Researcher: A site made mostly of loops, mixing acidic and polar side chains with prolines and other nonpolar groups, poses a chemical problem: a binder must cover the greasy parts while replacing the water it strips from the polar ones. Here the site is on ubiquitin-related modifier 1 from Acipenser, and the binder is a nanobody.

The target sequence: MGMTSCEETEEEPRFCEEAPGYRAKMAAPIDLHLEFGGGAELLFGGVKDHHVKLPSQSEPWNVKQLLAWIKTNLLRERPELFIQGDTVRPGILVLINDADWELMGELDYMLEDQDNVVFISTLHGG

The starting nanobody: QVQLVESGGGLVQAGGSLRLSCAASGFTVSTKSMYWYRQAPGKEREWVAAIYRREGSTEYADSVKGRFTISRDNAKNTVYLQMNSLKPEDTAVYYCYVALGLAYWGQGTQVTVSA

The predicted pose of the binder on its target:
């Protein structure tokens, strides 16, 4: 409504969507601690501990979405050694707050603020 | 069994106030972060307010900051959303949400703000 004149031009298909007065945060910000071990950290520049703030989106975060975010935002090399399809590569153990993710719902687990998620490679490098 | 039950919605004139309640059962509200979301007609659901576990710190979407207050009453196991200075653009169904491994949403309560 109070937009600039860019929407008046004939070629403006859809790149004038940013309304000046709207700064939506679609989902609550949550902070996570991500840990990579057993050699998995080598795929992340050797950094074991990552304190991350997940960006806003329209739905609350689950682990499937977290893995996609990790692939895009943290993974530095060789994605096939960490992710297979929409899940972790076989041989990577996933712990959520010290429990095996199989007990927590795996990809469908809904992340909570300050959750600890640990990824440990058990077959890599051996 | 985890359950969230919202109440307190209704019709109110612009500038008015409402207080929403989210009564929780099956878990203790003080041990988890609790959230309010809303969905206006034809729009995607959006986060409104959060009260984080343990410390009770709060955060708000920019569109409601200064007007809405989230709080909880641990004795009643209930989370509240006090909505002041309501505007027509606050019209939406309001949902209480918690993550307990799975997503749990209440059924929602309608808030309608008339000009």
């Amino acid at each position: 409504m109070g937009m600039t004149s860019c929407e008046e031009t004939e070629e403006e298909p859809r790149f004038c969507e940013e309304a000046p007065g709207y700064r939506a945060k679609m989902a609550a910000p949550i902070d996570l601690h991500l840990e990579f071990g057993g050699g998995a950290e080598l795929l992340f520049g050797g950094v074991k501990d990552h304190h991350v703030k997940l960006p806003s989106q329209s739905e609350p975060w689950n682990v499937k979405q977290l893995l996609a975010w990790i692939k895009t935002n943290l993974l530095r090399e060789r994605p096939e050694l960490f992710i297979q399809g929409d899940t972790v590569r076989p041989g990577i153990l996933v712990l959520i707050n010290d429990a095996d993710w199989e007990l927590m719902g795996e990809l469908d687990y809904m992340l909570e603020d300050q959750d600890n998620v640990v990824f440990i490679s058990t077959l890599h490098g051996g | 069994q985890v359950q969230l039950v919202e109440s307190g919605g209704g019709l109110v004139q612009a500038g008015g106030s409402l207080r929403l309640s989210c009564a929780a059962s099956g878990f203790t509200v003080s041990t988890k972060s609790m959230y309010w979301y809303r969905q206006a007609p034809g729009k995607e659901r959006e986060w409104v307010a959060a009260i984080y576990r343990r410390e009770g710190s709060t955060e708000y979407a920019d569109s409601v900051k200064g007007r809405f207050t989230i709080s909880r009453d641990n004795a009643k196991n209930t989370v509240y959303l006090q909505m002041n200075s309501l505007k027509p653009e606050d019209t939406a169904v309001y949902y209480c949400y918690v993550a307990l491994g799975l997503a749990y949403w209440g059924q929602g309560t309608q808030v309608t703000v008339s000009a």

Modeller: Every structure and binding effect we discuss is a computed prediction, not a measurement. Numbering runs sequentially along each chain, not by an antibody scheme. Each variant edits the working design, the best nanobody so far, and is compared with it.

Researcher: After Y52W, in CDR2, how well does the nanobody bind?

Modeller: Less well, the prediction says. Tryptophan enlarges the aromatic ring and drops the hydroxyl. Neither this variant nor the starting design can be placed reliably on the target, so contacts cannot explain the loss.

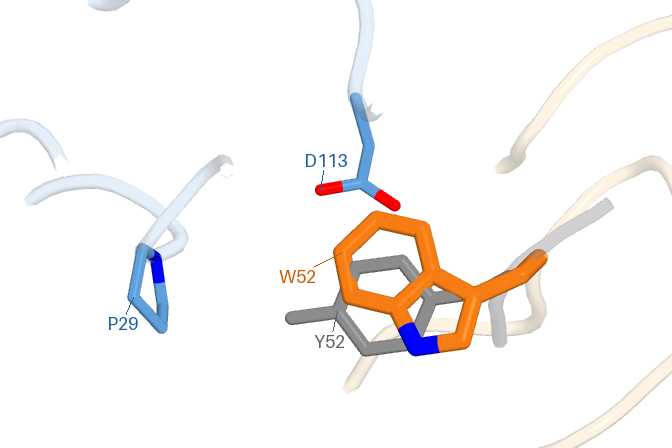
Y52W near target P29 and D113, with the old side chain gray, the new one orange and target residues blue. These views use one predicted model apiece and draw its polar contacts as dashes; a bond that most other predictions lack is treated as absent in the text.

Researcher: Does A99F, in CDR3, strengthen or weaken the complex?

Modeller: It is predicted to weaken it. A methyl side chain gains a bulky ring, but the added nonpolar surface brings no settled binding arrangement.

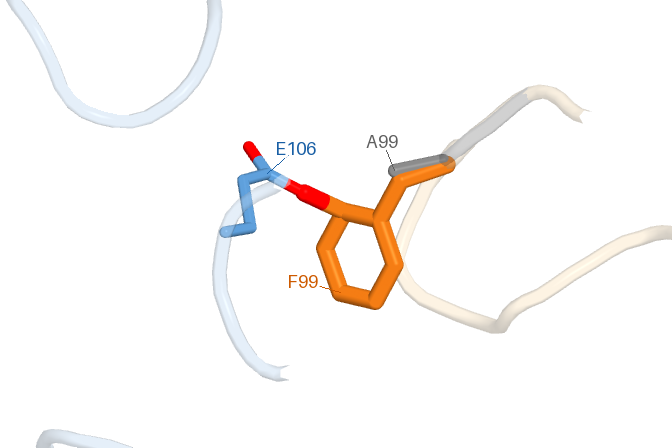
A99F with target E106, the old binder superimposed on the new pose.

Researcher: In the model, does Y52R tighten or loosen the complex?

Modeller: It loosens the modelled complex. A positive charge in CDR2 might seem suited to an acidic site, yet the nanobody's placement stays uncertain.

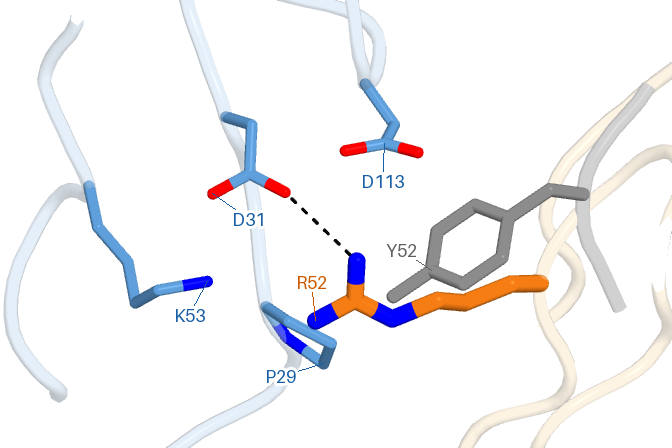
Y52R with the target's P29, D31, K53 and D113.

Researcher: Following L102R, in CDR3, how does the variant compare with the working design?

Modeller: Its predicted binding is worse. A nonpolar side chain becomes long and charged, with no dependable structure to show what either touches.

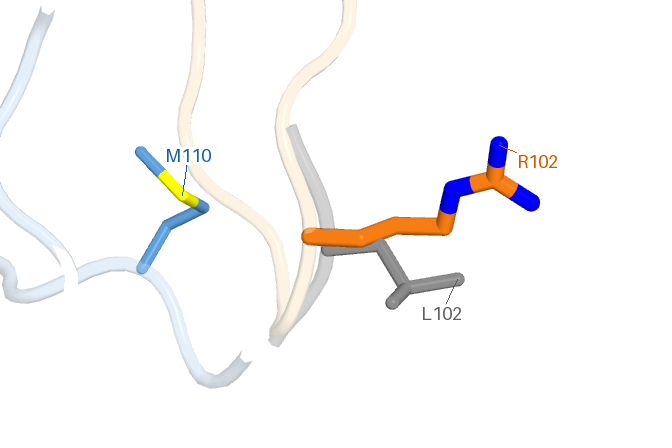
L102R beside target M110.

Researcher: After K32L+R53M+Y97N, does the nanobody bind more or less avidly?

Modeller: Less avidly, by the computation. CDR1 and CDR2 each lose a positive charge, and CDR3 loses a ring. The docking is unresolved, and no single edit can be blamed.

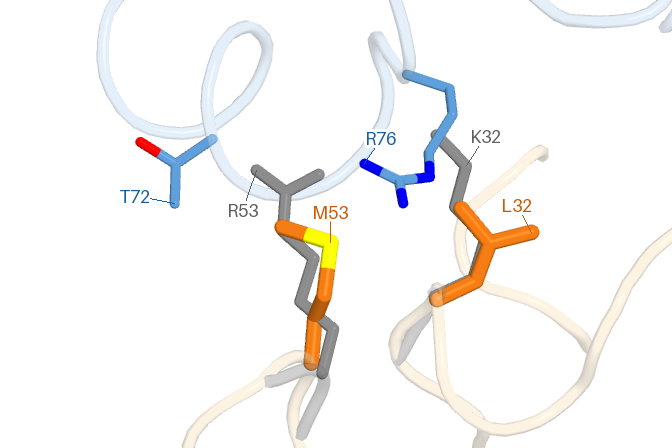
R53M and K32L with target T72 and R76, the old binder superimposed on the new pose.

Researcher: How well does it bind with Y52G?

Modeller: It is expected to bind less well. Glycine removes the side chain and frees the backbone. Larger, charged and minimal replacements all trail tyrosine in this background, though no trustworthy contacts say why.

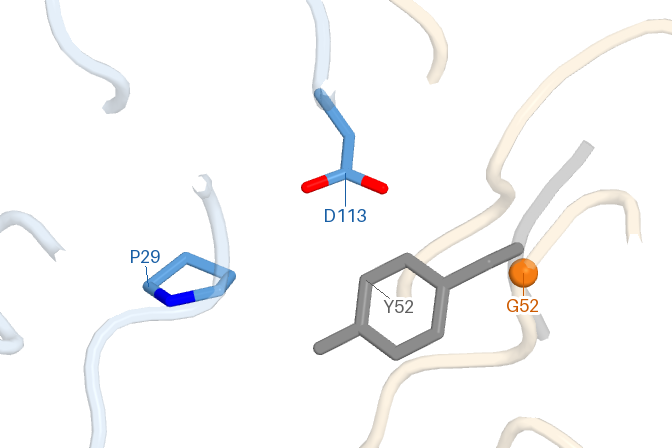
Y52G near target P29 and D113.

Researcher: Does S33Y, in CDR1, make the complex stronger or weaker?

Modeller: Weaker, in the prediction. The hydroxyl survives, but now sits at the end of a large ring. Where that ring would meet the target is unclear.

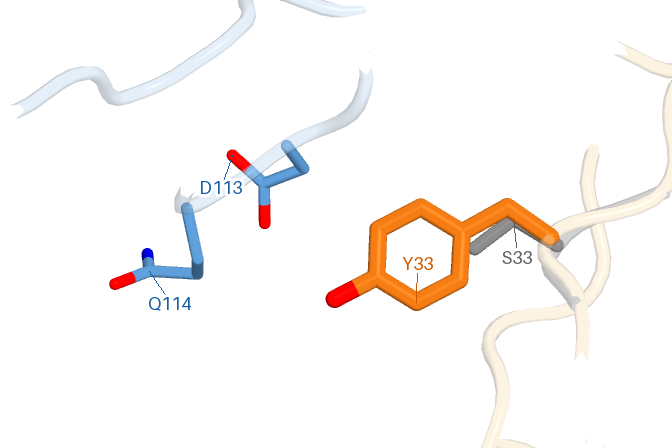
S33Y with target D113 and Q114, the old binder superimposed on the new pose.

Researcher: Does S33F+E59Q+Y97T tighten or loosen the modelled complex?

Modeller: The computed complex loosens. CDR1 gains a ring, CDR2 loses a negative charge, and CDR3 trades a ring for a small polar group. No clear binding mode emerges, so the starting nanobody remains the working design.

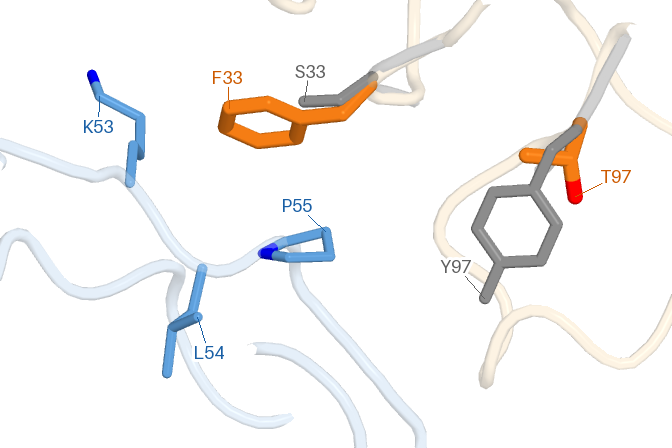
S33F and Y97T with the target's K53, L54 and P55, the old binder superimposed on the new pose.

Researcher: How does Y97F compare with the working design?

Modeller: It is predicted to bind worse. Only a hydroxyl leaves CDR3, which suggests that the group is useful, but the geometry is too uncertain to name a partner.

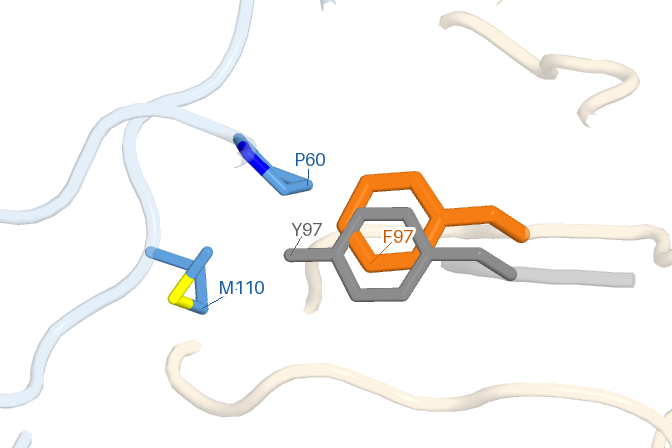
Y97F near target P60 and M110.

Researcher: After A99S, is binding more or less avid?

Modeller: More avid, the model suggests. The nanobody now takes a well-defined position, with S99 in CDR3 lying against target M110 and hydrogen-bonding to its backbone. Serine plausibly suits this spot because it adds a polar group with little bulk, which phenylalanine cannot do. A99S joins the working design.

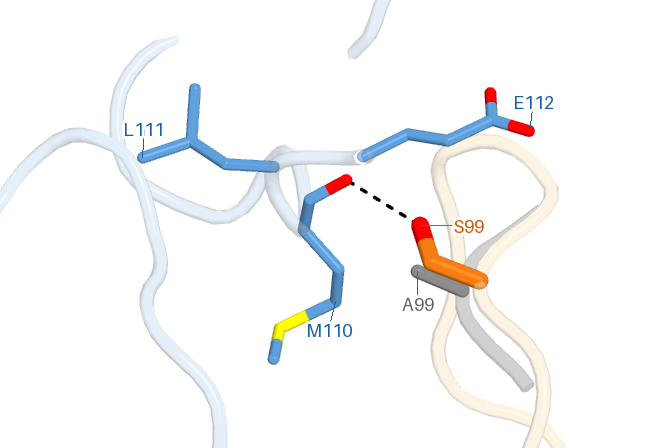
A99S with target M110, L111 and E112.

Researcher: After S33R+R53F+R54Y, how well does it bind?

Modeller: Far less well, by prediction. In the working design, binder S33 just grazes target E112 and D113, and binder R53 hydrogen-bonds to the backbone of that aspartate. Binder R54, also in CDR2, forms salt bridges with target D31 and D113 and rests against target Q114. The variant has no reliable placement. Swapping arginines for neutral rings beside acids is a plausible cause, but so is crowding at position 33.

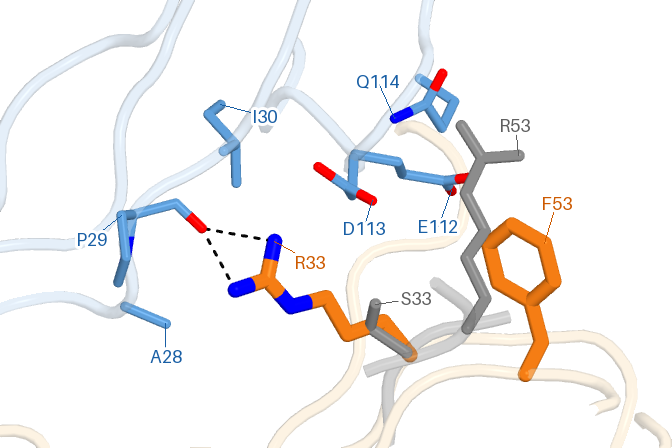
S33R and R53F with target A28, P29, I30, E112, D113 and Q114.

Researcher: Does R53K strengthen or weaken the complex?

Modeller: It weakens the predicted complex. Arginine's hydrogen bond to the target D113 backbone gives way to an uncertain arrangement. Lysine keeps the charge but is shorter and lacks the flat guanidinium group, so charge alone seems insufficient in this background.

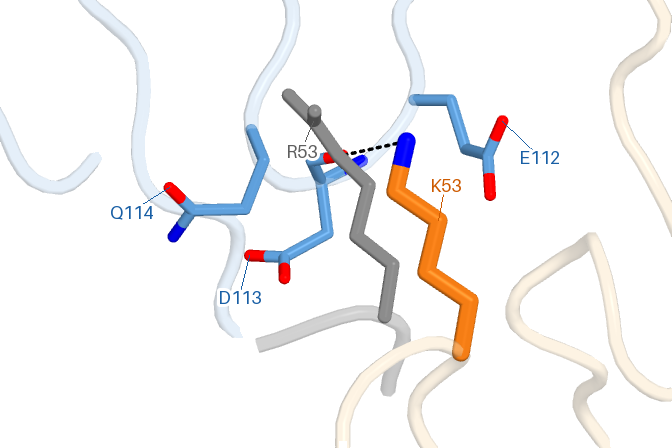
R53K near target E112, D113 and Q114.

Researcher: In the model, does Y52K tighten or loosen the complex?

Modeller: It loosens the modelled complex greatly. The tyrosine hydrogen-bonds to the backbone of target P29 and lies against target D113. Lysine could in principle pair with that acid, but the nanobody no longer settles anywhere convincingly.

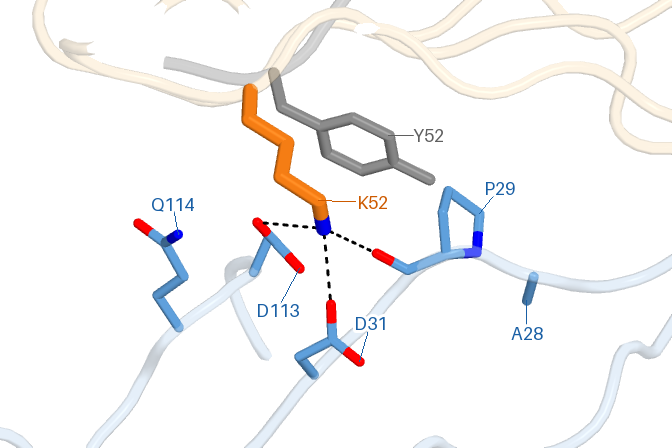
Y52K with target A28, P29, D31, D113 and Q114.

Researcher: Following L102I, how does binding compare with the working design?

Modeller: Predicted binding is comparable. Leucine and isoleucine both only brush target M110, so moving the branch point probably changes little at the interface. The working design keeps leucine.

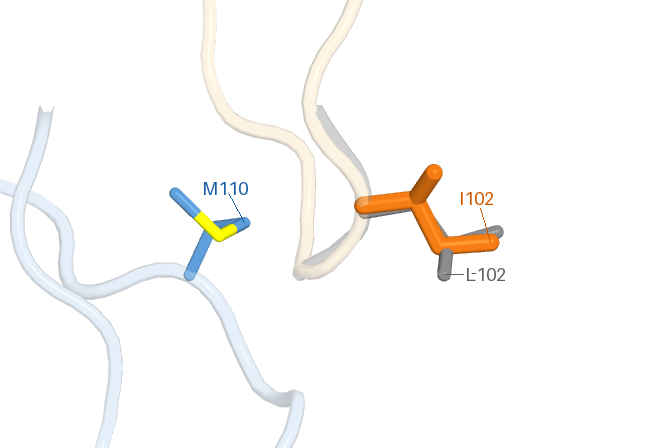
L102I beside target M110.

Researcher: With E59I+S99V+A103I, does it bind more or less avidly?

Modeller: Much less avidly, the computation indicates. Beforehand, binder E59 skims target P29, while S99 and A103 in CDR3 sit against target M110. Afterwards, the docking is undefined. Valine cannot make serine's side-chain hydrogen bond, and both CDR3 edits add branched bulk where space may be short, though this variant cannot separate the effects.

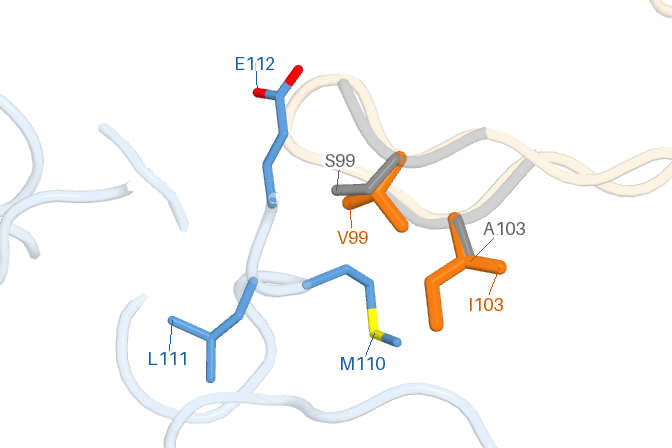
S99V and A103I with target M110, L111 and E112, the variant superimposed on the earlier design's pose.

Researcher: How well does it bind after S33N+Y52E+A103F?

Modeller: It is expected to bind far less well. The light touch of binder S33 on target E112 and D113, the bond from binder Y52 to the target P29 backbone, and the fit of binder A103 against target M110 give way to an unresolved interface. Glutamate may be repelled by target D113, or phenylalanine may crowd the methionine. The working design still carries only A99S.

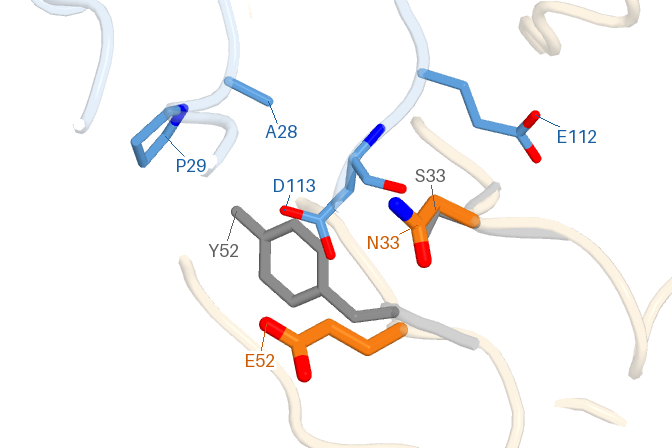
Y52E and S33N with target A28, P29, E112 and D113, the variant superimposed on the earlier design's pose.

Researcher: Does Y52K+R53K+E59I strengthen or weaken the complex?

Modeller: It strengthens the predicted complex greatly, and all three CDR2 edits are kept. The nanobody shifts on the target. In place of tyrosine's bond to the target P29 backbone, binder K52 forms salt bridges with target D31 and D113, still lying against the latter. Binder K53 preserves the bond to the target D113 backbone and adds contact with target Q114. Binder I59 settles against target P29, which glutamate only skims.

Elsewhere, binder S33 now presses against target D113 and hydrogen-bonds to it, and the backbone of binder G101 bonds to target E112. Binder R54 gives up its salt bridge with target D113 and its contact with target Q114.

Each lysine edit alone lowers predicted binding, so the gain depends on context. Perhaps isoleucine against the proline favors a position in which both lysines fit, but no variant isolates E59I.

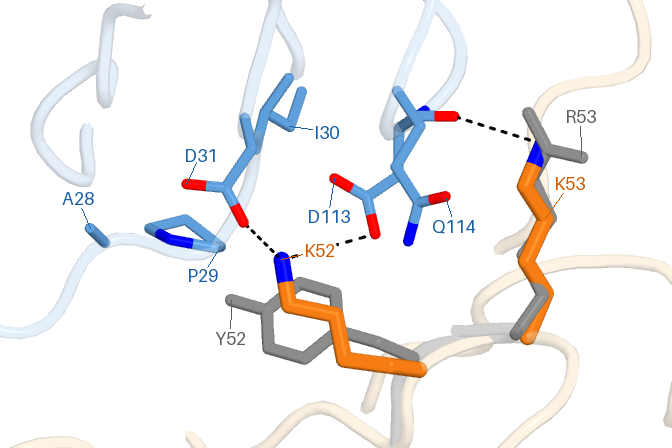
Y52K and R53K with target A28, P29, I30, D31, D113 and Q114, the old binder superimposed on the new pose.

Researcher: Which design is best overall?

Modeller: Y52K+R53K+E59I+A99S, which has a confidently modelled interface and is predicted to bind far better than the start.

Its sequence: QVQLVESGGGLVQAGGSLRLSCAASGFTVSTKSMYWYRQAPGKEREWVAAIKKREGSTIYADSVKGRFTISRDNAKNTVYLQMNSLKPEDTAVYYCYVSLGLAYWGQGTQVTVSA

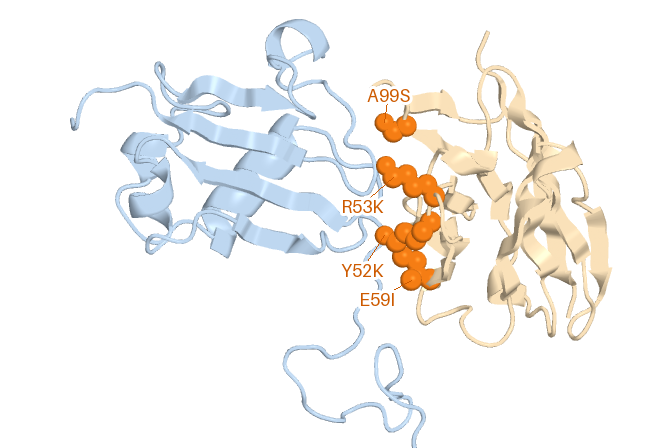
The whole final complex, with the target pale blue, the binder pale orange and side chains that differ from the start as orange spheres.

Researcher: What does this target want from a binder?

Modeller: The predictions favor positive charges and hydrogen-bond donors facing its acids. Binder K52 pairs with target D31 and D113, binder K32 pairs with target E112, and binder S33 and K53 also bond to target D113. Around target M110 they favor small residues: binder S99 and G101 bond to its backbone, with A103 alongside.

The target's prolines take nonpolar or aromatic cover, from binder Y35, W47 and I59 at target P29, and from binder Y37, Y97 and W105 at target P60. Binder E44 adds a hydrogen bond to target S58. Several of these positions are never edited, so their roles rest on the modelled structure alone.

The predictions argue against large rings at binder positions 33 and 99, arginine at 102 and removing the Y97 hydroxyl, at least in the backgrounds tried. They favor lysines at 52 and 53 together with isoleucine at 59, and disfavor adding either lysine alone.